Shaping an antibody Fv against a rhodanese domain

The target, a rhodanese domain-containing protein from Campylobacterota: MKKIIFIMMIGVSLMAQFKTISTSDVEQIVKDGKIAIIDIRRADEFKQYGTIKGSHKLTFFDSKGAYDIQKWMAKFTKIVKTKDTPFVLVCAHANRTKAVGRFLNENGYTNVQELDGGINYGWIDKGKKTVK

The starting antibody Fv: VH: EVQLQESGPSLVKPSQTLSLTCSVTGDPEKAPFISWIRKFPGNKLEYMGYILTPEIIDYHPSLKSRISITRDTSKNQHYLQLSSVTTEDTATYYCANGDWDYWGEGTLVTVSA VL: DIVLTQSPATLSVTPGDSVSLSCRASQSVMSQFHWYQQKSHESPRLLIKYVSTLQSGIPSRFSGSGSGTDFTLSINSVETEDFGMYFCQQVLSTPYTFGGGTKLEIK

The two are predicted to dock like this:
């Protein structure tokens, strides 16, 4: 009984972990400094509003709406070095990060997280500091 | 400031493919990706899917075998195709931006012989 | 799918009354929750994002509260332009889902 750790025979469920985490969870992540925070906003948004301390700036759509998934992934994998490495995605309102996060999860990343409400609703509007 | 407008035929016969266009005007940066939603008779709203990029698309599981959502960035247009329609697909079809604050006016599609 | 259950189905009120509309989720949606108004022959109008954030141009008599599974839209002193349908929405996980709606109608 004690050696029988309940092992789910559902291998797919063990692989697929995408979740939304709270402002307080991200505050703890910033404090610990062990989990990468990846801000996918445009460069003008970084300059105007700042980022959560320690964030990697990795723009997904430029100011004209252009994107290049292969180039984005090449930079992303320098930050998130294994598919089991946990990380947190951040955008303005948590809409882009849901789509990108789900895509990453479907492509084998097992510890994908995003900030509830994005940086605007989940950080700045809650009175939390950003850095420039 | 972005405007969304649905267009396409208002009448489709059963077993055919429903094809709709969402045209994005104004500031396309406010709608970098589009969701499709429909409202059935009786006021039930159903999310159908979204497209962020051609590589990053979501479909409602109940529609996955019949739905295609695509985009043409050069025209600022998004497309919905729903194959093998039945009278149960009669609804008002909307497109909305990713932040849900801009919706098209909606277009009624009736599936009838 | 996360099921959203709105109650009541219909509210009949006199202008000036204050009302509350309920929406319950089948599982926690955290704060990933929005409210809409839809009048006849119009598209949905976003009233409140993330439980309680009032959208630009929406009168201050509207407010939202709740968390997790239980959410409330409140209208202080209903005005004649407030009659219509109200829908809740969860955006925590796909498929995103809407409640069945509450019809606010004149008594």
């Amino acid at each position: 009984m004690k050696k029988i750790i309940f092992i789910m025979m559902i291998g797919v469920s063990l692989m697929a972990q995408f979740k939304t985490i709270s402002t307080s969870d991200v505050e703890q992540i910033v404090k610990d400094g062990k989990i990468a925070i990846i801000d996918i906003r445009r460069a003008d948004e970084f300059k105007q509003y700042g980022t959560i301390k320690g964030s990697h700036k990795l723009t997904f759509f430029d100011s004209k709406g252009a994107y290049d998934i292969q180039k984005w992934m090449a930079k992303f994998t320098k930050i998130v070095k294994t598919k089991d490495t946990p990380f947190v995605l951040v955008c303005a309102h948590a809409n882009r990060t849901k789509a990108v996060g789900r895509f990453l999860n479907e492509n084998g990343y097992t510890n994908v997280q995003e900030l509830d409400g994005g940086i605007n609703y989940g950080w700045i509007d809650k009175g939390k500091k950003t850095v420039k | 400031e972005v405007q969304l407008q649905e267009s396409g035929p208002s009448l489709v016969k059963p077993s055919q493919t429903l094809s709709l266009t969402c045209s994005v005007t104004g500031d396309p940066e406010k709608a970098p990706f589009i969701s499709w939603i429909r409202k059935f008779p009786g006021n039930k709203l159903e999310y159908m899917g979204y497209i962020l990029t051609p590589e990053i698309i979501d479909y409602h599981p109940s529609l996955k075998s019949r739905i295609s959502i695509t985009r043409d960035t050069s025209k600022n247009q998004h497309y919905l195709q729903l194959s093998s329609v039945t009278t149960e697909d009669t609804a008002t079809y909307y497109c909305a931006n990713g932040d849900w604050d801009y919706w098209g006016e909606g277009t009624l599609v009736t599936v009838s012989a | 799918d996360i099921v959203l259950t709105q109650s009541p189905a219909t509210l009949s009120v006199t202008p000036g009354d204050s009302v509350s509309l309920s929406c319950r989720a089948s599982q926690s949606v955290m704060s990933q929750f929005h409210w809409y108004q839809q009048k006849s022959h119009e598209s949905p109008r976003l009233l409140i994002k993330y439980v309680s954030t009032l959208q630009s141009g929406i009168p201050s008599r509207f407010s939202g509260s709740g968390s997790g599974t239980d959410f409330t839209l409140s209208i202080n002193s209903v005005e004649t332009e407030d009659f219509g349908m109200y829908f809740c929405q969860q955006v925590l996980s796909t498929p995103y889902t809407f409640g069945g709606g509450t019809k606010l109608e004149i008594k």

The site on the target ran from an aromatic patch of Phe60, Phe61 and Tyr67, across a helix bearing Asn95, Arg96, Lys98, Ala99 and Arg102, to Thr20, Asp116 and Tyr121. The heavy chain covered the patch, the light chain the opposite side, and both met the helix.

Every structure and binding effect here was computed, not measured. Antibody residues are marked heavy or light and numbered sequentially along each chain; unmarked residues are the target's. Each round was compared with the parent, the best design up to that point.

Round one changed heavy Tyr50 to Arg in CDR-H2, where the tyrosine rested on Ala99. The modelled interface deteriorated sharply. No reliable binding arrangement emerged, perhaps because a positive charge had replaced a ring close to Lys98 and Arg102.

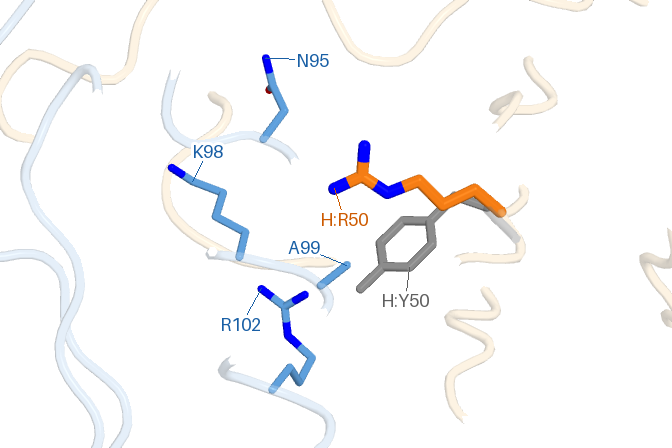
Heavy Tyr50 to Arg, overlaid on the parent's pose near Lys98, Ala99 and Arg102, with the old side chain gray, the new one orange and target residues blue. Each close-up shows one of several predicted models, with close polar atoms joined by dashes; the text counts only contacts that most of the models share.

Round two paired light Ser31 to Asn with light Leu92 to Phe. The serine hydrogen-bonded to Asp116, while the leucine grazed Thr20, Lys98 and Arg102. Predicted binding weakened greatly. The complex could not be placed with confidence, and either larger side chain may have crowded it.

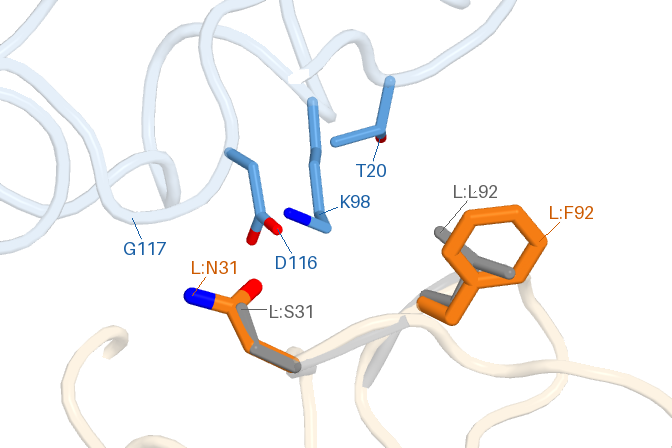
Light Ser31 to Asn and light Leu92 to Phe, overlaid on the parent's pose near Thr20, Lys98 and Asp116.

In round three came light Thr94 to Lys, at a CDR-L3 position lying against Arg102. This was predicted to weaken binding severely. The pose became uncertain, plausibly through repulsion between lysine and arginine.

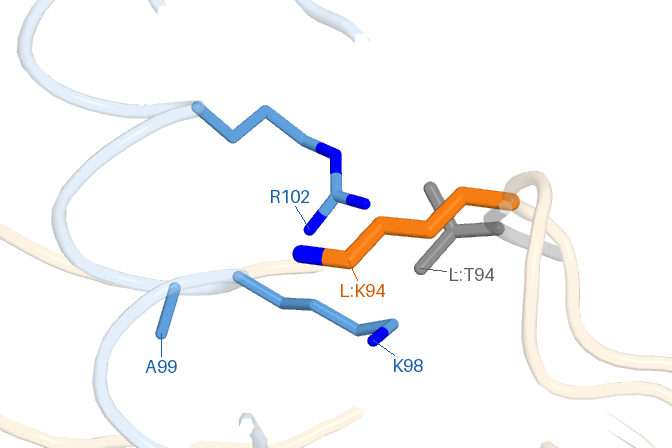
Light Thr94 to Lys, overlaid on the parent's pose beside Lys98 and Arg102.

Round four combined heavy Thr53 to Ser with light Tyr50 to Ile. The threonine touched Phe60, Phe61 and Tyr67; the tyrosine lay on Gly117 and Tyr121 and hydrogen-bonded to the His93 backbone. The modelled interface deteriorated badly. No dependable pose remained, and the loss of either a methyl group or a ring could have been responsible.

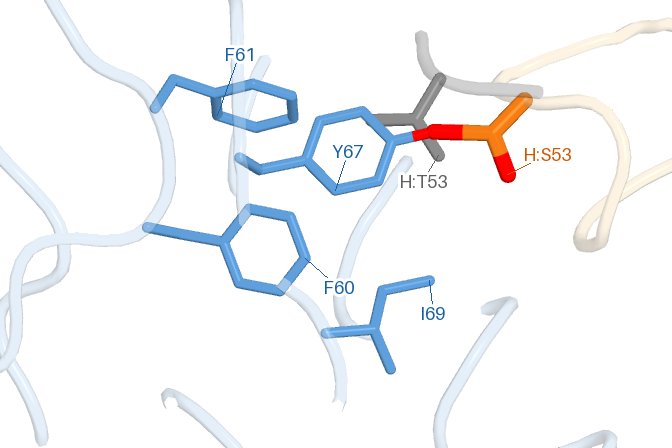
Heavy Thr53 to Ser, with Phe60, Phe61, Tyr67 and Ile69.

Round five took heavy Pro32 to Ile in CDR-H1, where the proline met Phe61. Binding was predicted to be far weaker. With no trustworthy pose to inspect, a poor fit for the branched side chain is only a guess.

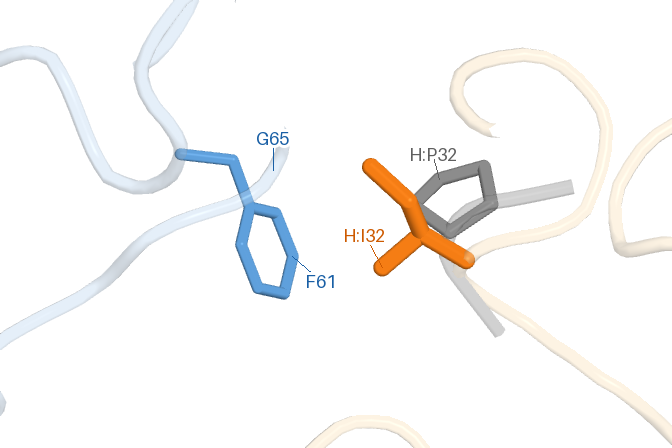
Heavy Pro32 to Ile, overlaid on the parent's pose near Phe61 and Gly65.

Round six made two CDR-L3 substitutions, light Thr94 to Gln and light Tyr96 to Phe. The threonine contacted Arg102, and the tyrosine only brushed Lys98 and Arg102. The modelled interface improved, and this became the parent. The glutamine stayed against Arg102 and the phenylalanine settled onto Lys98, although heavy Glu55 and heavy Ile56 lost Ile69. A neutral amide may suit the arginine, and a plain ring the lysine's hydrocarbon stem, but neither was tested alone.

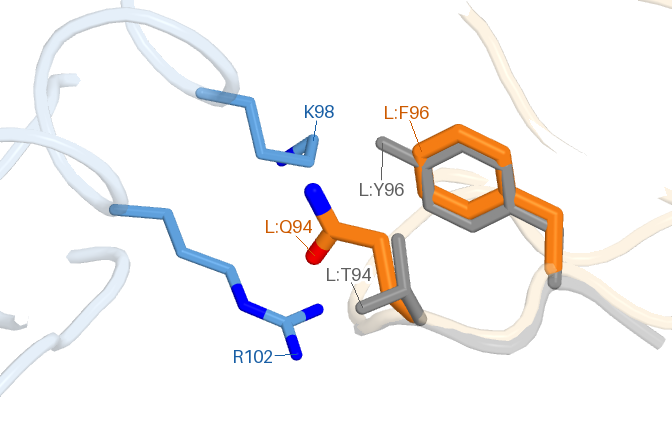
Light Thr94 to Gln and light Tyr96 to Phe, with Lys98 and Arg102.

Round seven changed heavy Phe33 to Tyr and heavy Tyr50 to Thr, residues that had touched Asn95 and Ala99 respectively. Predicted binding fell steeply. The new tyrosine added contacts with Phe61 and Arg96, including a hydrogen bond to the latter's backbone, but the threonine made no lasting contact and heavy Leu52 lost Phe60. Uncovering Ala99 may have outweighed the gains.

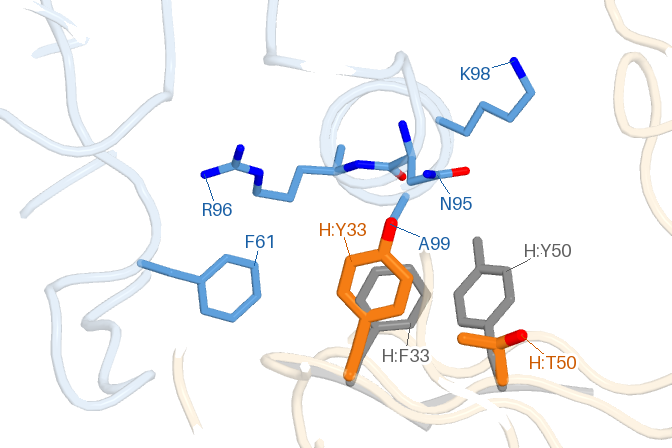
Heavy Phe33 to Tyr and heavy Tyr50 to Thr, with Phe61, Asn95, Arg96 and Ala99.

Round eight joined heavy Leu52 to Ile with light Tyr50 to Ile. The leucine sat among Phe60, Phe61 and Ala99, and the tyrosine against His93, Gly117 and Tyr121. The modelled interface deteriorated markedly. The antibody adopted a different pose, with heavy Ile52 on Ala99 and Arg102 and light Ile50 on Thr20. Both positions had left their aromatic partners, suggesting that isoleucine was a poor shape for at least one.

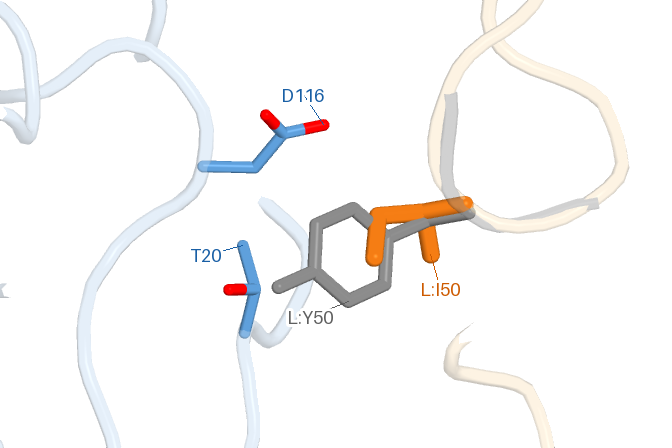
Light Tyr50 to Ile, with the parent laid onto the new pose near Thr20 and Asp116.

In round nine the substitutions were heavy Asp58 to Glu and light Phe96 to Gly. The aspartate formed a salt bridge with Arg102, and the phenylalanine leaned on Lys98. The pair was predicted to weaken binding. The glutamate kept the bridge but approached the like-charged Glu106, while glycine offered Lys98 nothing; either could explain the decline.

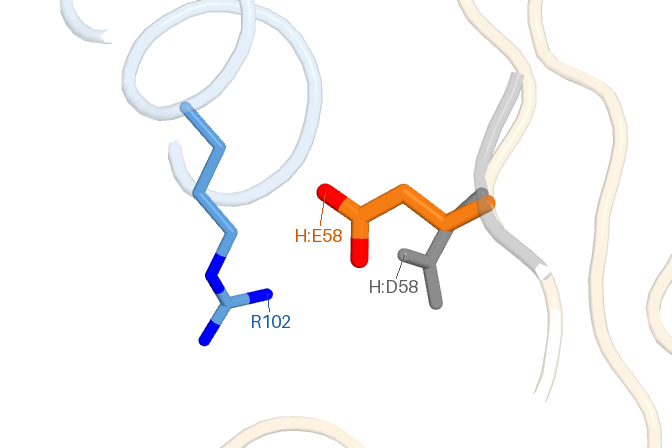
Heavy Asp58 to Glu, with Arg102.

Round ten changed heavy Phe33 to Leu, replacing the ring that lay against Asn95. This was predicted to strengthen binding, and it was carried forward. The leucine only skimmed Asn95 and Ala99, but heavy Pro32 gained Arg96, and heavy Thr53 and heavy Glu55 reached Ile69, while heavy Glu29 lost its salt bridge to Arg42. The smaller side chain probably let its neighbours settle closer.

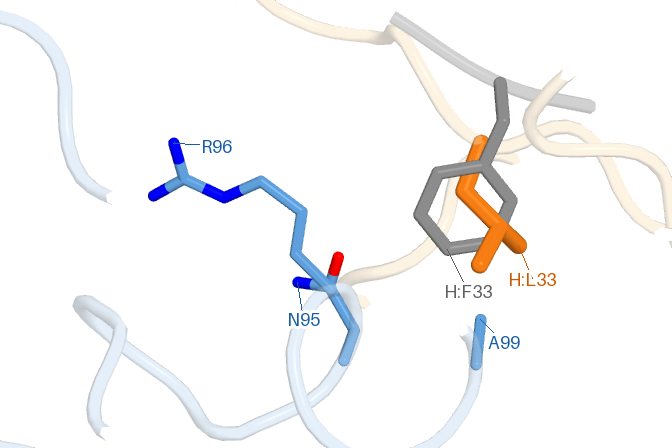
Heavy Phe33 to Leu, with Asn95, Arg96 and Ala99.

Round eleven took heavy Gly98 to Gln in CDR-H3, where the glycine made only glancing contact with Asn95. The modelled interface deteriorated. Yet the new residue pressed against Asn95 and hydrogen-bonded to it through its own backbone, so the contacts do not account for this result.

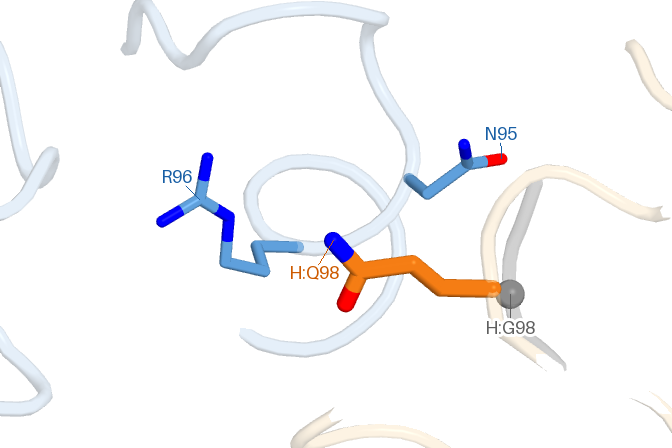
Heavy Gly98 to Gln, with Asn95 and Arg96.

Round twelve brought light Ser31 to Arg and light Gln94 to Arg, at residues hydrogen-bonded to Asp116 and Arg102 respectively. Much weaker binding was predicted. No convincing pose was found. As in round three, a positive charge at light 94 would face Arg102, though bulk at light 31 may also have mattered.

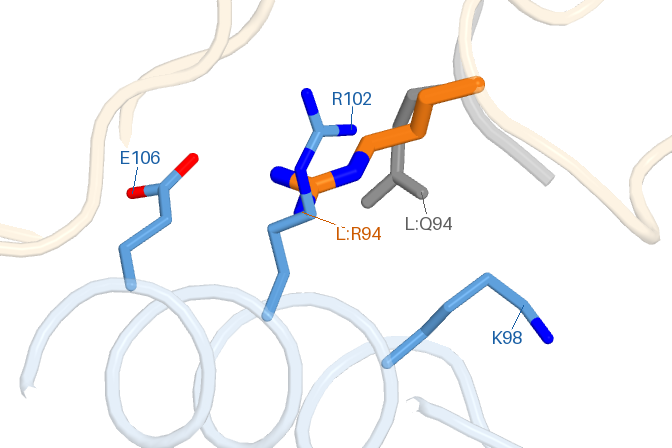
Light Gln94 to Arg, overlaid on the parent's pose near Lys98, Arg102 and Glu106.

Round thirteen changed heavy Ile56 to Phe, in a hydrophobic pocket lined by Phe60, Ile69, Ala99, Val100 and Phe103. The modelled interface deteriorated drastically. The antibody no longer docked reliably, suggesting that the pocket had no room for a rigid ring.

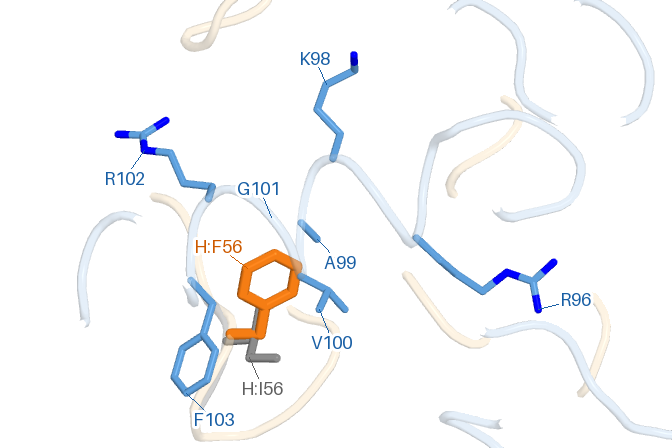
Heavy Ile56 to Phe, overlaid on the parent's pose near Ala99, Val100 and Phe103.

Round fourteen paired heavy Leu52 to His with light Ser31 to Tyr. The leucine contacted Phe61 and Ala99, and the serine bonded to Asp116. Predicted binding dropped a long way. The placement was again uncertain; a polar ring on a nonpolar surface or a bulky one beside Asp116 could each be the cause.

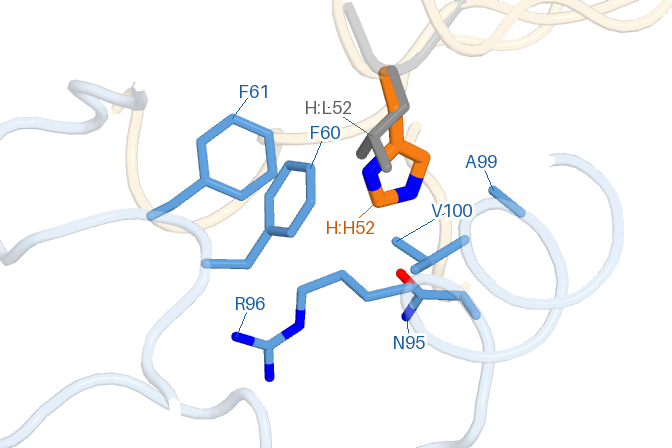
Heavy Leu52 to His, overlaid on the parent's pose near Phe60, Phe61 and Ala99.

Round fifteen combined heavy Pro32 to Tyr with light Tyr50 to Phe. The proline touched Phe61 and Arg96, while the tyrosine covered Gly117 and Tyr121 and bonded to the His93 backbone. The modelled interface improved, giving a new parent. Heavy Tyr32 kept the proline's contacts and added hydrogen bonds to Arg42 and the Asp62 backbone, and heavy Glu29 regained its salt bridge. Light Phe50 lost the hydrogen bond but held its packing. Unlike isoleucine, tyrosine at heavy 32 offered a flat ring with a polar tip, which may have helped, though the two substitutions share the credit.

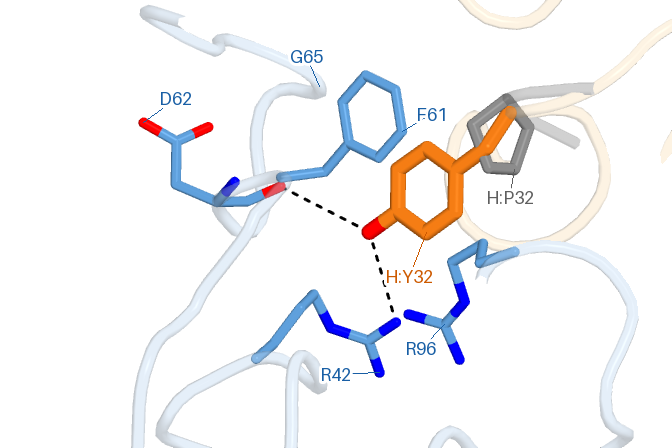
Heavy Pro32 to Tyr, with Arg42, Phe61, Asp62 and Arg96.

Round sixteen made heavy Leu52 to Tyr and light Phe96 to Gly, at the contacts with Phe61 and Ala99 and with Lys98, respectively. A large loss of binding was predicted. The tyrosine kept both partners, but the glycine held none and the pose shifted, moving heavy Glu29 from Arg42 to His93 and Asn95. Added bulk, the missing ring or both may have displaced the antibody.

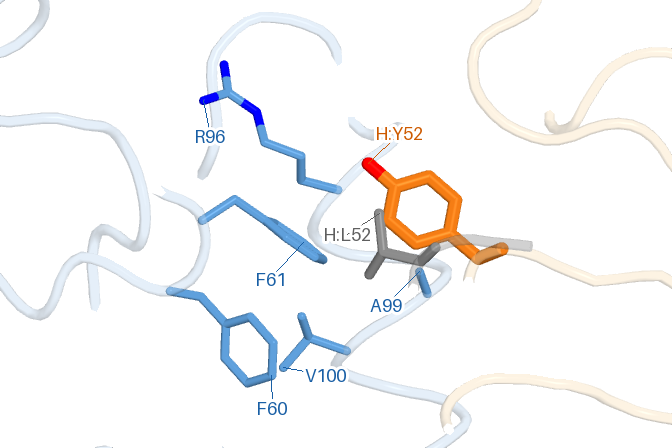
Heavy Leu52 to Tyr, with Phe60, Phe61 and Ala99.

Round seventeen changed light Met30 to Arg in CDR-L1, where the methionine lay across Thr20, Ser22 and Asp116. Predicted binding was essentially unchanged, and the parent was kept. The arginine touched only Thr20, which suggests that the other two contacts contributed little.

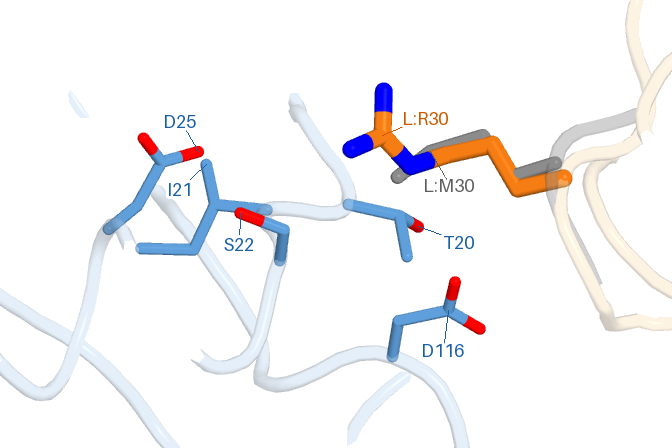
Light Met30 to Arg, with Thr20, Ser22 and Asp116.

The best design was therefore that of round fifteen, carrying heavy Pro32 to Tyr, heavy Phe33 to Leu, light Tyr50 to Phe, light Thr94 to Gln and light Tyr96 to Phe. Its interface was confidently modelled and much improved over the start.

Its sequence: VH: EVQLQESGPSLVKPSQTLSLTCSVTGDPEKAYLISWIRKFPGNKLEYMGYILTPEIIDYHPSLKSRISITRDTSKNQHYLQLSSVTTEDTATYYCANGDWDYWGEGTLVTVSA VL: DIVLTQSPATLSVTPGDSVSLSCRASQSVMSQFHWYQQKSHESPRLLIKFVSTLQSGIPSRFSGSGSGTDFTLSINSVETEDFGMYFCQQVLSQPFTFGGGTKLEIK

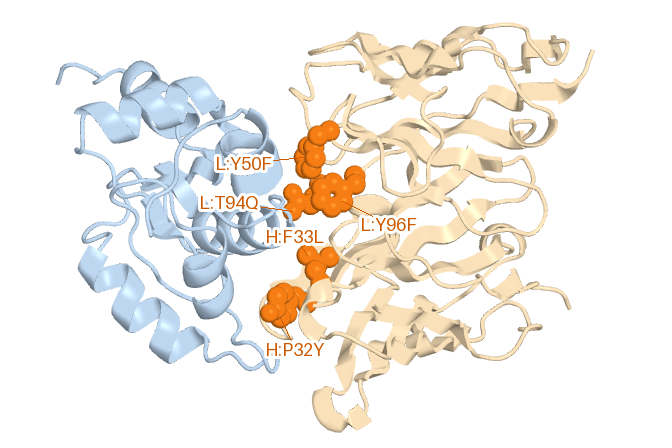
The whole final complex, with the target pale blue, the antibody pale orange and side chains that differ from the start as orange spheres.

On the heavy chain, the predictions favor tyrosine at 32 reaching Arg42, leucine rather than phenylalanine at 33, and glycine rather than glutamine at 98. They favor keeping heavy Tyr50, Leu52, Thr53 and Ile56 over the nonpolar surface around Phe61 and Ala99, and heavy Asp99, never varied, hydrogen-bonded to His93 and Asn95. On the light chain they favor a small serine at 31 bonding to Asp116, rings at 50 and 96 against Tyr121 and Lys98, and a neutral polar residue at 94, although much of that evidence came from paired substitutions. They argue against positive charge facing Lys98 and Arg102, a ring in the pocket that holds heavy Ile56, and stripping away the rings that cover this site.